# Reading a nanobody interface on a fungal small GTPase

The target is a small monomeric GTPase from Leotiomycetes: MSTSSRNKNDAQRGQRPDFSRIVLIGDNGSGKTALITRFIFNTFPPPSTNSSSTPKRHRTQRVISSQPCIIELVEAEPQPLASRDGNVNEEIVKEIANADAVVLVYSICGLRWHPLHCEIETERDEWWKMPLEGVKRFAGLVRDEEEGDGREGDDEDEVVMMVLGCQKDREHLRIVREERGRDLAAELGCGFAEVEVQSGCEDINAVIDSLVMHVRERRRRRAECSFCKETALPAPTTGFWERILRR

The starting nanobody, numbered sequentially rather than by an antibody scheme: QVQLVESGGGSVQAGGSLRLSCAASGRNFFIHQMAWFRQAPGKERENVAVIIIFSDTTYYAESVKGRFTISRDNAKNTVYLQMNSLKPEDTAVYYCAATNSLSSPSTSTSEYPYWGQGTQVTVSS

Folding the sequences together gives this model.
């Protein structure tokens, strides 16, 4: 452990920030704005605002695993997907196409404006499914965009996704058991967390750290895969091949 | 779906060593923690060690502390369990498990949605 190679690495950390665009998709009232407000401004509750069809964007810089990262959080509302026309889907599709990571947000308490108007007594044991059906729909949007944009079908090309069960500070109002959200996320190949942001930023900070680390790993895998595809080409077309092979 | 494949099991005399490997693969690859569990005949599956991905944080059951080491090769998405000073009571089927959940390290089987098929470790006296 006493070799000089350790000394060569001392000054290389954190020279240039990388960049992660993280799109949060969730129904109105799911807790998206509170997550962003806590992460960006370290405050709670979030400002009360009128609903908007325009995604909200915020940038900040954090050091994650000793490397600085510029993080852009994009708040997207998929409610326009209920529109017959479907034309609102184009905005969210563009955000997904440009995302490094996608966060699918639901409330463990369900949607606030639905509970008494959904004939609850006839479907009480089904209430926990409603927030998760939204998550499934959002995941479907991401998968559709990957097929239209990527076409490679390589597992290493898939966007980083995570499912967040929000409003854990309201545990007494829970309708979605944690394992239900976790197991759905596992089925979808997504990460999972339950978060509360009323008391502090620990939960959202851990989520963002994990997302950025997975984005960085995905980029490493994609860079390695691109190199392998070039070396597998049937015939050399440029001096690039000769440089790679002579190494 | 994440797939976990264990290898490295076998038979060894007491006092010997084995190294188990668990390779993770599949589509939609999001794992936060990986763990080793073991199950002896007639007993419940119990945690042996946990490692949190992207950190050096590890946890060990008291019965294996100082003898077993969990580690990860980030480039290969592989987790190892180095088992030294093996005892007959370490005989069990060893399972690799993984969770997609960003939670505190967990020793409960119910927290892990992904499991390997297991590898037999037999320690003879």
């Amino acid at each position: 452990m006493s070799t000089s190679s350790r000394n060569k690495n001392d000054a290389q950390r954190g020279q240039r920030p990388d960049f992660s665009r993280i799109v949060l998709i969730g129904d109105n009232g799911s807790g998206k704005t509170a997550l962003i407000t806590r992460f960006i401004f370290n405050t709670f509750p979030p400002p009360s605002t009128n609903s908007s069809s325009t995604p909200k964007r915020h940038r900040t810089q954090r050091v994650i695993s000793s490397q600085p990262c510029i993080i852009e959080l994009v708040e997207a509302e998929p409610q326009p997907l209920a529109s017959r026309d479907g034309n609102v889907n184009e905005e969210i599709v563009k955000e997904i196409a440009n995302a490094d990571a996608v966060v699918l947000v639901y409330s463990i308490c369900g949607l606030r404006w639905h509970p008494l108007h959904c004939e609850i007594e006839t479907e009480r044991d089904e209430w926990w499914k409603m927030p998760l059906e939204g998550v499934k729909r959002f995941a479907g949007l991401v998968r559709d965009e990957e097929e239209g944009d990527g076409r490679e079908g390589d597992d290493e090309d898939e966007v980083v996704m995570m499912v967040l069960g929000c409003q854990k500070d309201r545990e007494h109002l829970r309708i979605v058991r944690e394992e239900r959200g976790r197991d759905l996320a596992a089925e979808l190949g997504c990460g999972f967390a339950e978060v509360e942001v009323q008391s502090g930023c620990e939960d959202i900070n851990a989520v963002i750290d994990s997302l950025v680390m997975h984005v960085r790993e995905r980029r490493r895998r994609r860079a390695e895969c691109s190199f392998c595809k070039e070396t597998a080409l049937p015939a050399p077309t440029t001096g690039f091949w000769e440089r790679i092979l002579r190494r | 779906q994440v797939q976990l494949v264990e290898s490295g099991g076998g038979s060894v005399q007491a006092g010997g060593s084995l190294r188990l490997s668990c390779a993770a693969s599949g589509r939609n690859f999001f794992i936060h923690q990986m763990a080793w569990f073991r199950q002896a005949p007639g007993k419940e599956r119990e945690n042996v060690a946990v490692i949190i991905i992207f950190s050096d944080t590890t946890y060990y059951a008291e019965s294996v502390k100082g003898r077993f080491t969990i580690s990860r090769d980030n480039a290969k998405n592989t987790v190892y369990l180095q088992m030294n000073s093996l005892k007959p009571e370490d005989t069990a089927v060893y399972y690799c498990a993984a969770t997609n959940s960003l939670s505190s390290p967990s020793t409960s089987t119910s927290e892990y949605p992904y499991w390997g098929q297991g590898t037999q470790v037999t320690v003879s006296s």

All structures and binding effects here are computed, and none has been tested experimentally.

## CDR1 and the target's acidic loop

Is predicted binding lower or higher after the binder mutations R27H, N28E and S101R?

Prediction: Lower than for the parent, here the starting design. H27 still lies against target D155, while E28 trades packing on target E158 for a salt bridge with target R221. In CDR3, R101 adds a salt bridge to target E178. The binder shifts, so these charge pairs may come at the expense of overall fit.

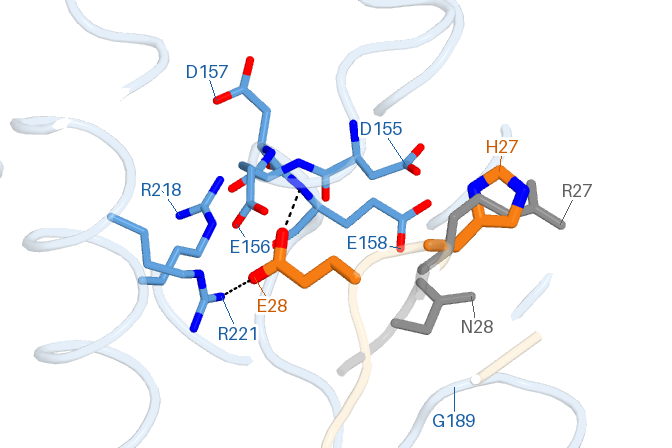
N28E and R27H near target D155, E158 and R221, with old side chains gray, new ones orange and target residues blue. Here and below, any dashes link polar atoms that lie close in one sampled model; the discussion ignores those that don't recur across predictions.

Do G26L, F30W and S101V do anything to modeled binding?

Prediction: Yes, they weaken it. The binder's F30 sits in a largely nonpolar patch formed by target V160, M162, C190, G191 and H214. Tryptophan, perhaps too large, lies instead along the helix bearing H214, E217 and R221, and the pose moves. L26 finds no lasting partner, and V101 stays against target R182.

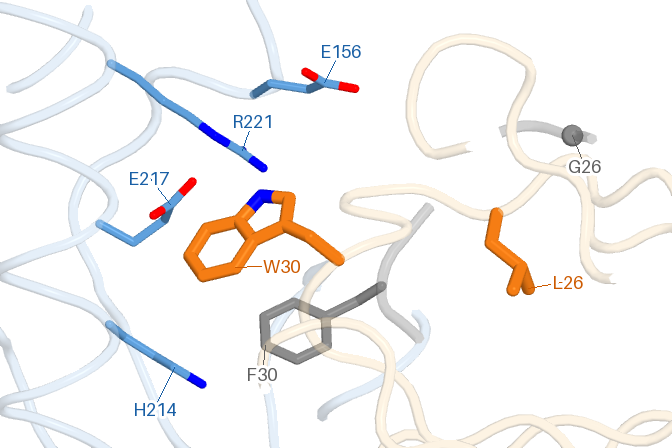
F30W and G26L near target H214, E217 and R221, with the parent laid onto the new pose.

## CDR3 and its neighboring loops

True or false: F54L, S101T and L102V would boost predicted affinity.

Prediction: True, and this variant becomes the parent. T101 moves from target R182 to F192. V102 keeps its backbone hydrogen bond with F192, now resting on target A206 and S210. Both new residues are beta-branched, which may suit pairing with a target strand. In CDR2, L54 keeps target M213 and H214 but loses E217. No single mutation can take the credit.

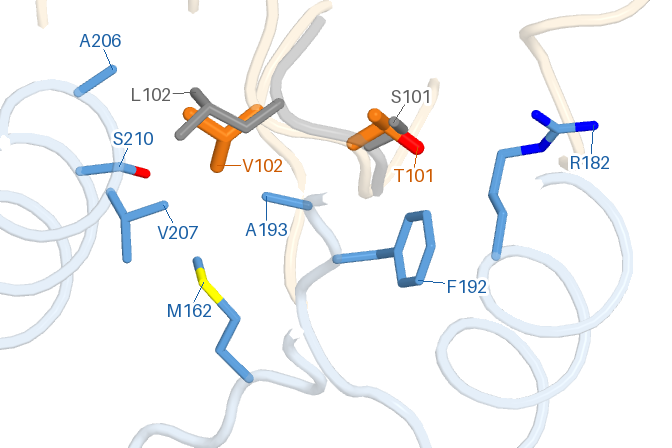
L102V and S101T among target M162, R182, F192, A206 and S210.

Is any binding penalty expected from R27F, F30R and S110T?

Prediction: Yes, a large one. The variant cannot be placed reliably on the target, so its contacts are unknown. Putting charged arginine into F30's nonpolar patch is a plausible cause, though R27's contact with target D155 and S110's with R182 may also be affected.

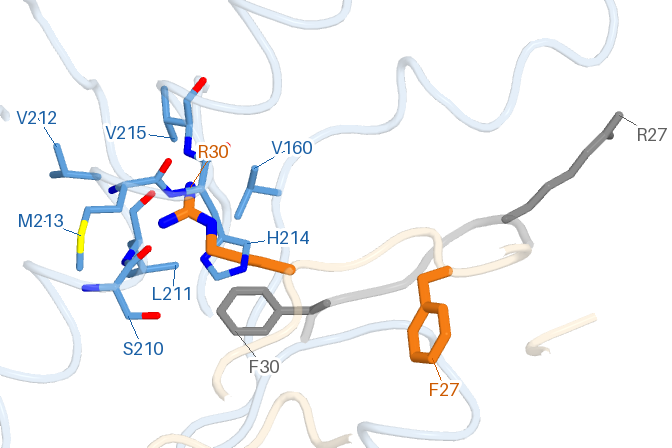
F30R and R27F near target V160, M213 and H214, with the variant laid onto the parent's pose.

Estimate whether D56G and E111R together improve, impair or maintain binding.

Prediction: They likely maintain it, so the parent stays. The binder's E111 sits near the like-charged target E178, and arginine turns that into a salt bridge. Position 56 has no persistent contact either way. The better charge match brings no net gain, possibly because water competes for such pairs.

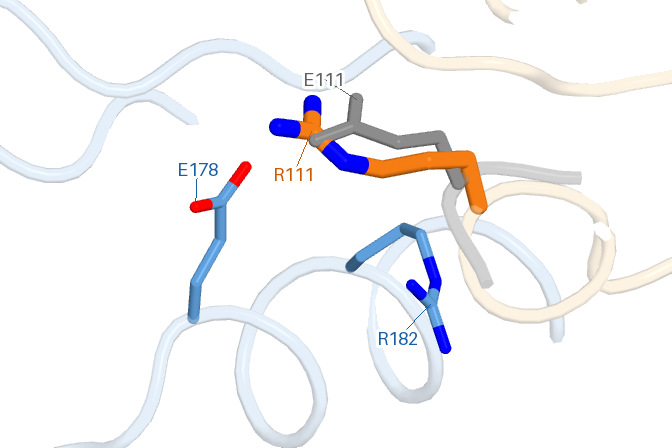
E111R beside target E178 and R182.

Does predicted binding fall or rise with T101G and S110G?

Prediction: It falls. G101 gives up nearly all of threonine's contact with target F192, and the pose changes. G110 keeps the backbone hydrogen bond to target R182, which needs no side chain. Lost packing and a floppier CDR3 could both contribute.

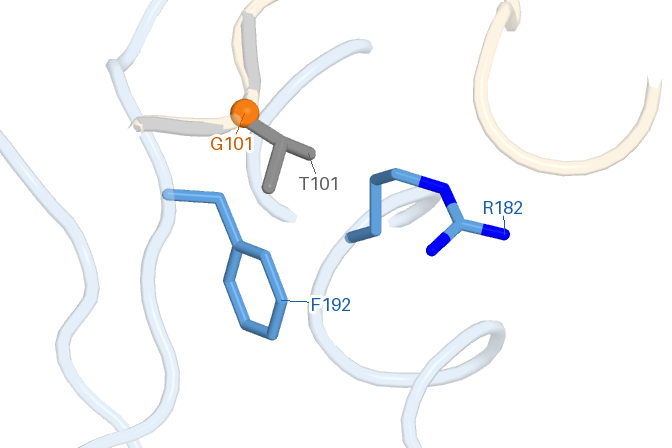
T101G beside target R182 and F192.

Do R27S, L54R and V102I change modeled binding at all?

Prediction: Yes, they weaken it. I102 reaches target M162, A193 and V207, much as the original leucine did. R54 forms a hydrogen bond with target H214, but the binder's I31 loses its own to that residue. S27 touches target E156 instead of D155. Removing a positive charge beside this acidic loop may hurt, but the contacts single out no cause.

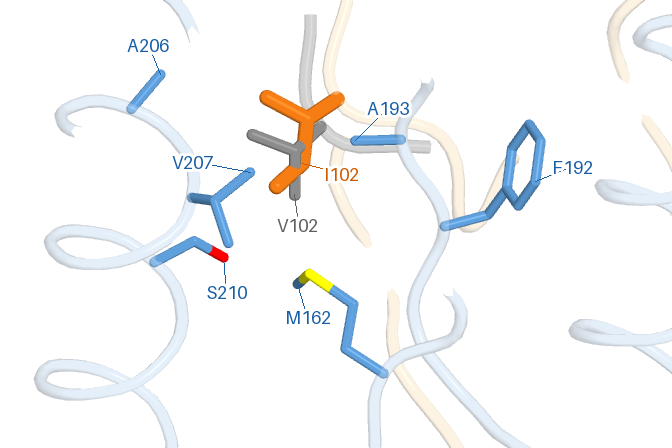
V102I among target M162, F192, A193, A206 and V207.

True or false: V102F, E111Q and Y114T would raise predicted affinity.

Prediction: False; it stays about level. F102 spreads across target M162, G191, S210, L211 and H214 as the binder shifts. Q111 removes the like-charge pairing with target E178, while T114 loses tyrosine's packing and hydrogen bond at target A186. Gains and losses may cancel, and the parent is kept.

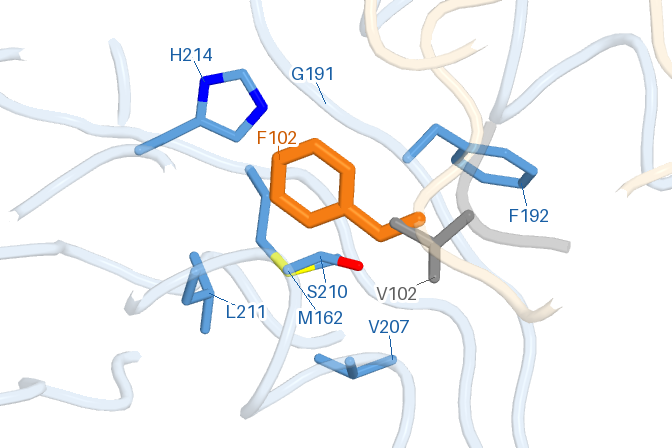
V102F among target M162, G191, S210, L211 and H214.

## The nonpolar patch and the surface around target A186

Do F30M and L54F carry a predicted binding penalty?

Prediction: None, and no bonus either. Methionine, flexible and nonpolar, covers most of F30's patch, missing only target M162. The restored F54 touches target M213 and H214, just as leucine does. Both sites seem to accept more than one hydrophobic shape, and neither mutation is kept.

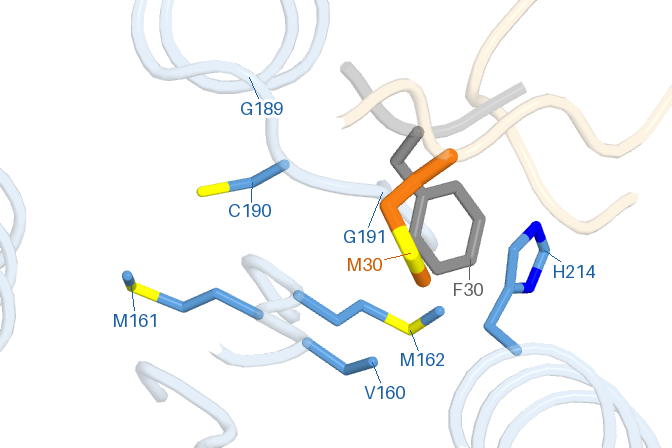
F30M among target V160, M162, C190, G191 and H214.

Are T101V, P113I and Y114M likely to improve, impair or maintain binding?

Prediction: They likely maintain it, leaving the parent in place. V101 leans on target R182 instead of F192, and I113 adds R182 to proline's contact with target A186. M114 loses tyrosine's hold on A186, while the binder's F29 gains contact there. This is another variant that tolerates losing Y114, perhaps through compensation.

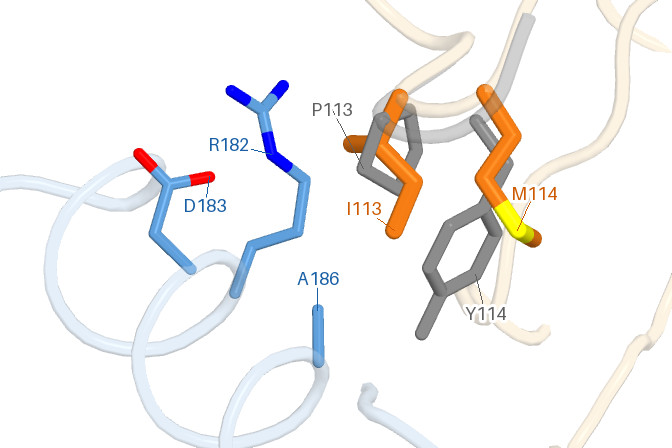
P113I and Y114M near target R182, D183 and A186.

Is predicted binding lower or higher after F30Y, L54I and N100Y?

Prediction: Much lower. The binder's N100 hydrogen-bonds to the backbones of target R182 and C190, and pairs backbone to backbone with F192. Tyrosine loses all these bonds and the pose shifts, suggesting the ring does not fit. Y30 stays in its patch and adds a hydrogen bond to the backbone of target M161, while I54 trades target H214 for S210.

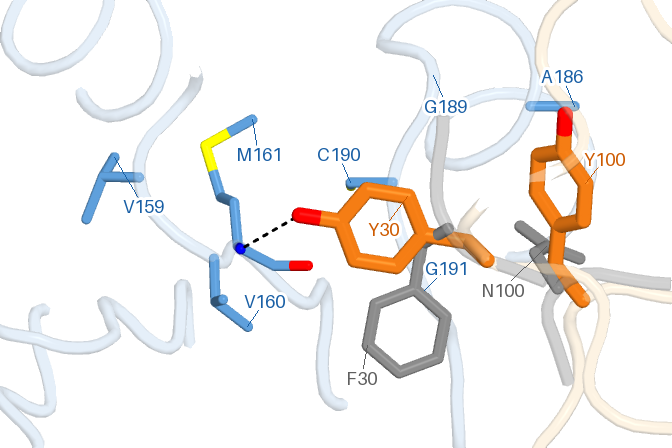
F30Y and N100Y near target V160, M161, A186, G189 and C190.

Do I31V, N100R and S110Y have any effect on modeled binding?

Prediction: Yes, they weaken it greatly. R100 keeps the backbone pairing with target F192 but loses asparagine's other hydrogen bonds. V31 and Y110 lose their backbone bonds to target H214 and R182, respectively. A bulky residue at binder position 100 again accompanies a steep drop, though its share is uncertain.

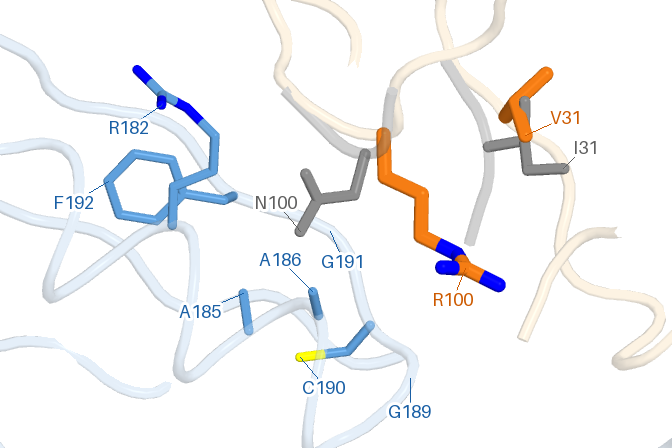
N100R and I31V, with target R182, A186, G189, C190 and F192.

## The helices bearing target R182 and H214

True or false: H32E and E111R would boost predicted affinity.

Prediction: True, and both pass into the new parent. In CDR1, H32 only grazes target S210, whereas glutamate hydrogen-bonds to both S210 and H214, which can donate to its carboxylate. R111 again pairs with target E178. Since E111R was neutral alongside D56G, H32E is the likelier source of the gain.

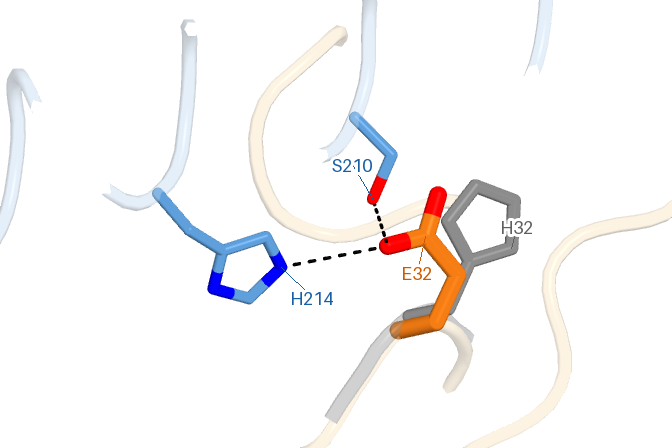
H32E beside target S210 and H214.

Is a binding penalty expected from R27G, E32L and Y114N?

Prediction: Yes, a severe one, with no dependable pose to inspect. Leucine cannot make E32's hydrogen bonds to target S210 and H214, and asparagine removes the ring resting on target A186. R27 has no stable contact in this parent, though glycine could loosen CDR1. The three effects cannot be separated.

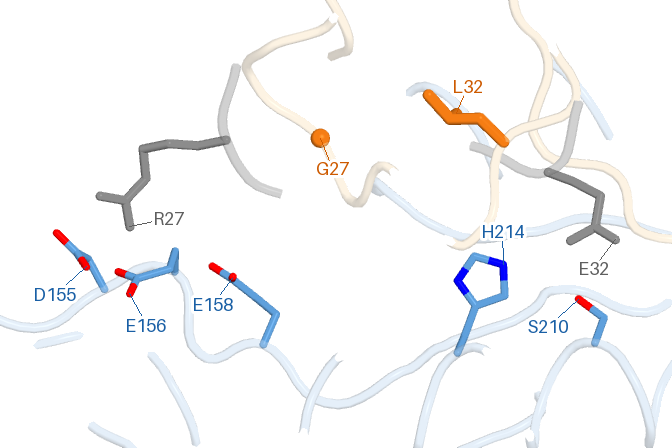
E32L and R27G with target D155, E158, S210 and H214, the variant laid onto the parent's pose.

Estimate whether F29H, N100P and P113L improve, impair or maintain binding.

Prediction: They likely maintain it, and the parent stays. P100 loses the hydrogen bonds to target R182 and C190 but keeps the backbone pairing with F192. L113 settles against R182, and position 29 still only brushes target G189. Asparagine therefore seems replaceable, and the earlier trouble with tyrosine and arginine may owe more to their size.

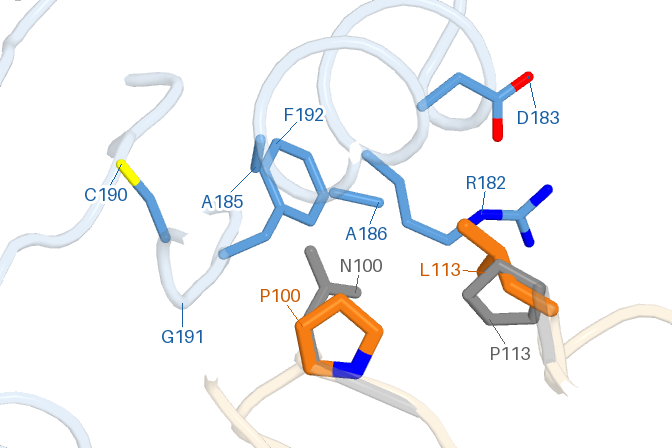
N100P and P113L near target R182, A186, C190 and F192.

Does predicted binding go down or up with I53V, D56G and S110D?

Prediction: Up, so this variant becomes the parent. CDR2 positions 53 and 56 make no sustained target contact before or after, and D110 keeps serine's backbone hydrogen bond to target R182. The contacts do not explain the gain; a negative charge near R182 or a subtly reshaped loop might.

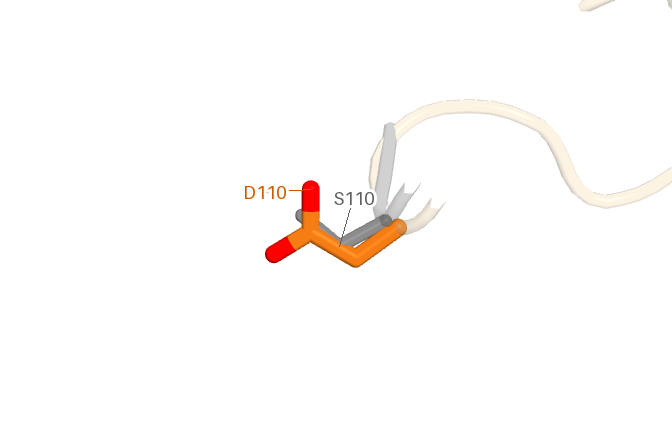
S110D, with no target residue close enough to be drawn.

Do E32N, T57D and S104P do anything to modeled binding?

Prediction: Yes, they weaken it, and none is kept. Shorter, uncharged N32 loses both hydrogen bonds to target S210 and H214, and the binder's V102 slips off target M162. Positions 57 and 104 lack lasting contacts, which points toward E32N, although indirect effects on the loops remain possible.

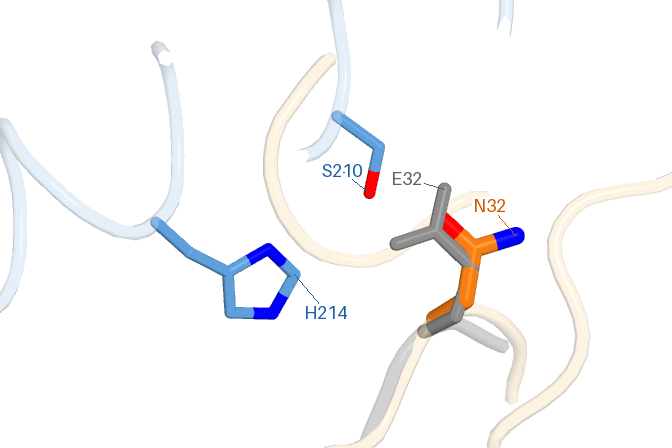
E32N beside target S210 and H214.

## What this target wants

The best design carries H32E, I53V, F54L, D56G, S101T, L102V, S110D and E111R. It has a confidently modeled interface and is predicted to bind far better than the start: QVQLVESGGGSVQAGGSLRLSCAASGRNFFIEQMAWFRQAPGKERENVAVIIVLSGTTYYAESVKGRFTISRDNAKNTVYLQMNSLKPEDTAVYYCAATNTVSSPSTSTDRYPYWGQGTQVTVSS

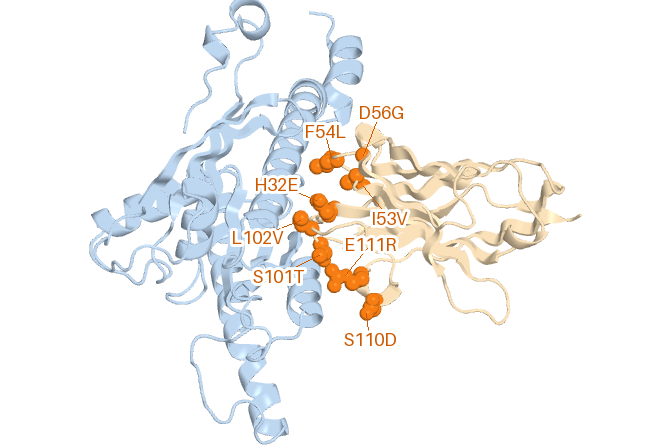
The final complex, with the target pale blue, the binder pale orange and the changed side chains as orange spheres.

The predictions favor a CDR3 that pairs its backbone with target F192 through binder positions 100 and 102. They prefer a compact residue at 100, either asparagine or proline, with threonine or valine at 101 and a hydrophobe such as valine at 102. The best design also places D110's backbone against target R182 and R111 opposite E178, though that salt bridge shows no clear benefit of its own.

In the other loops, they favor phenylalanine or methionine at binder position 30 for the patch around target C190 and G191, glutamate at 32 for target S210 and H214, and leucine or phenylalanine at 54 against target M213. Positions 113 and 114 appear more forgiving.

They argue against tyrosine or arginine at 100, tryptophan or arginine at 30, glycine at 101, and giving up E32's hydrogen bonds. Each warning comes from variants with several mutations, so each remains an inference.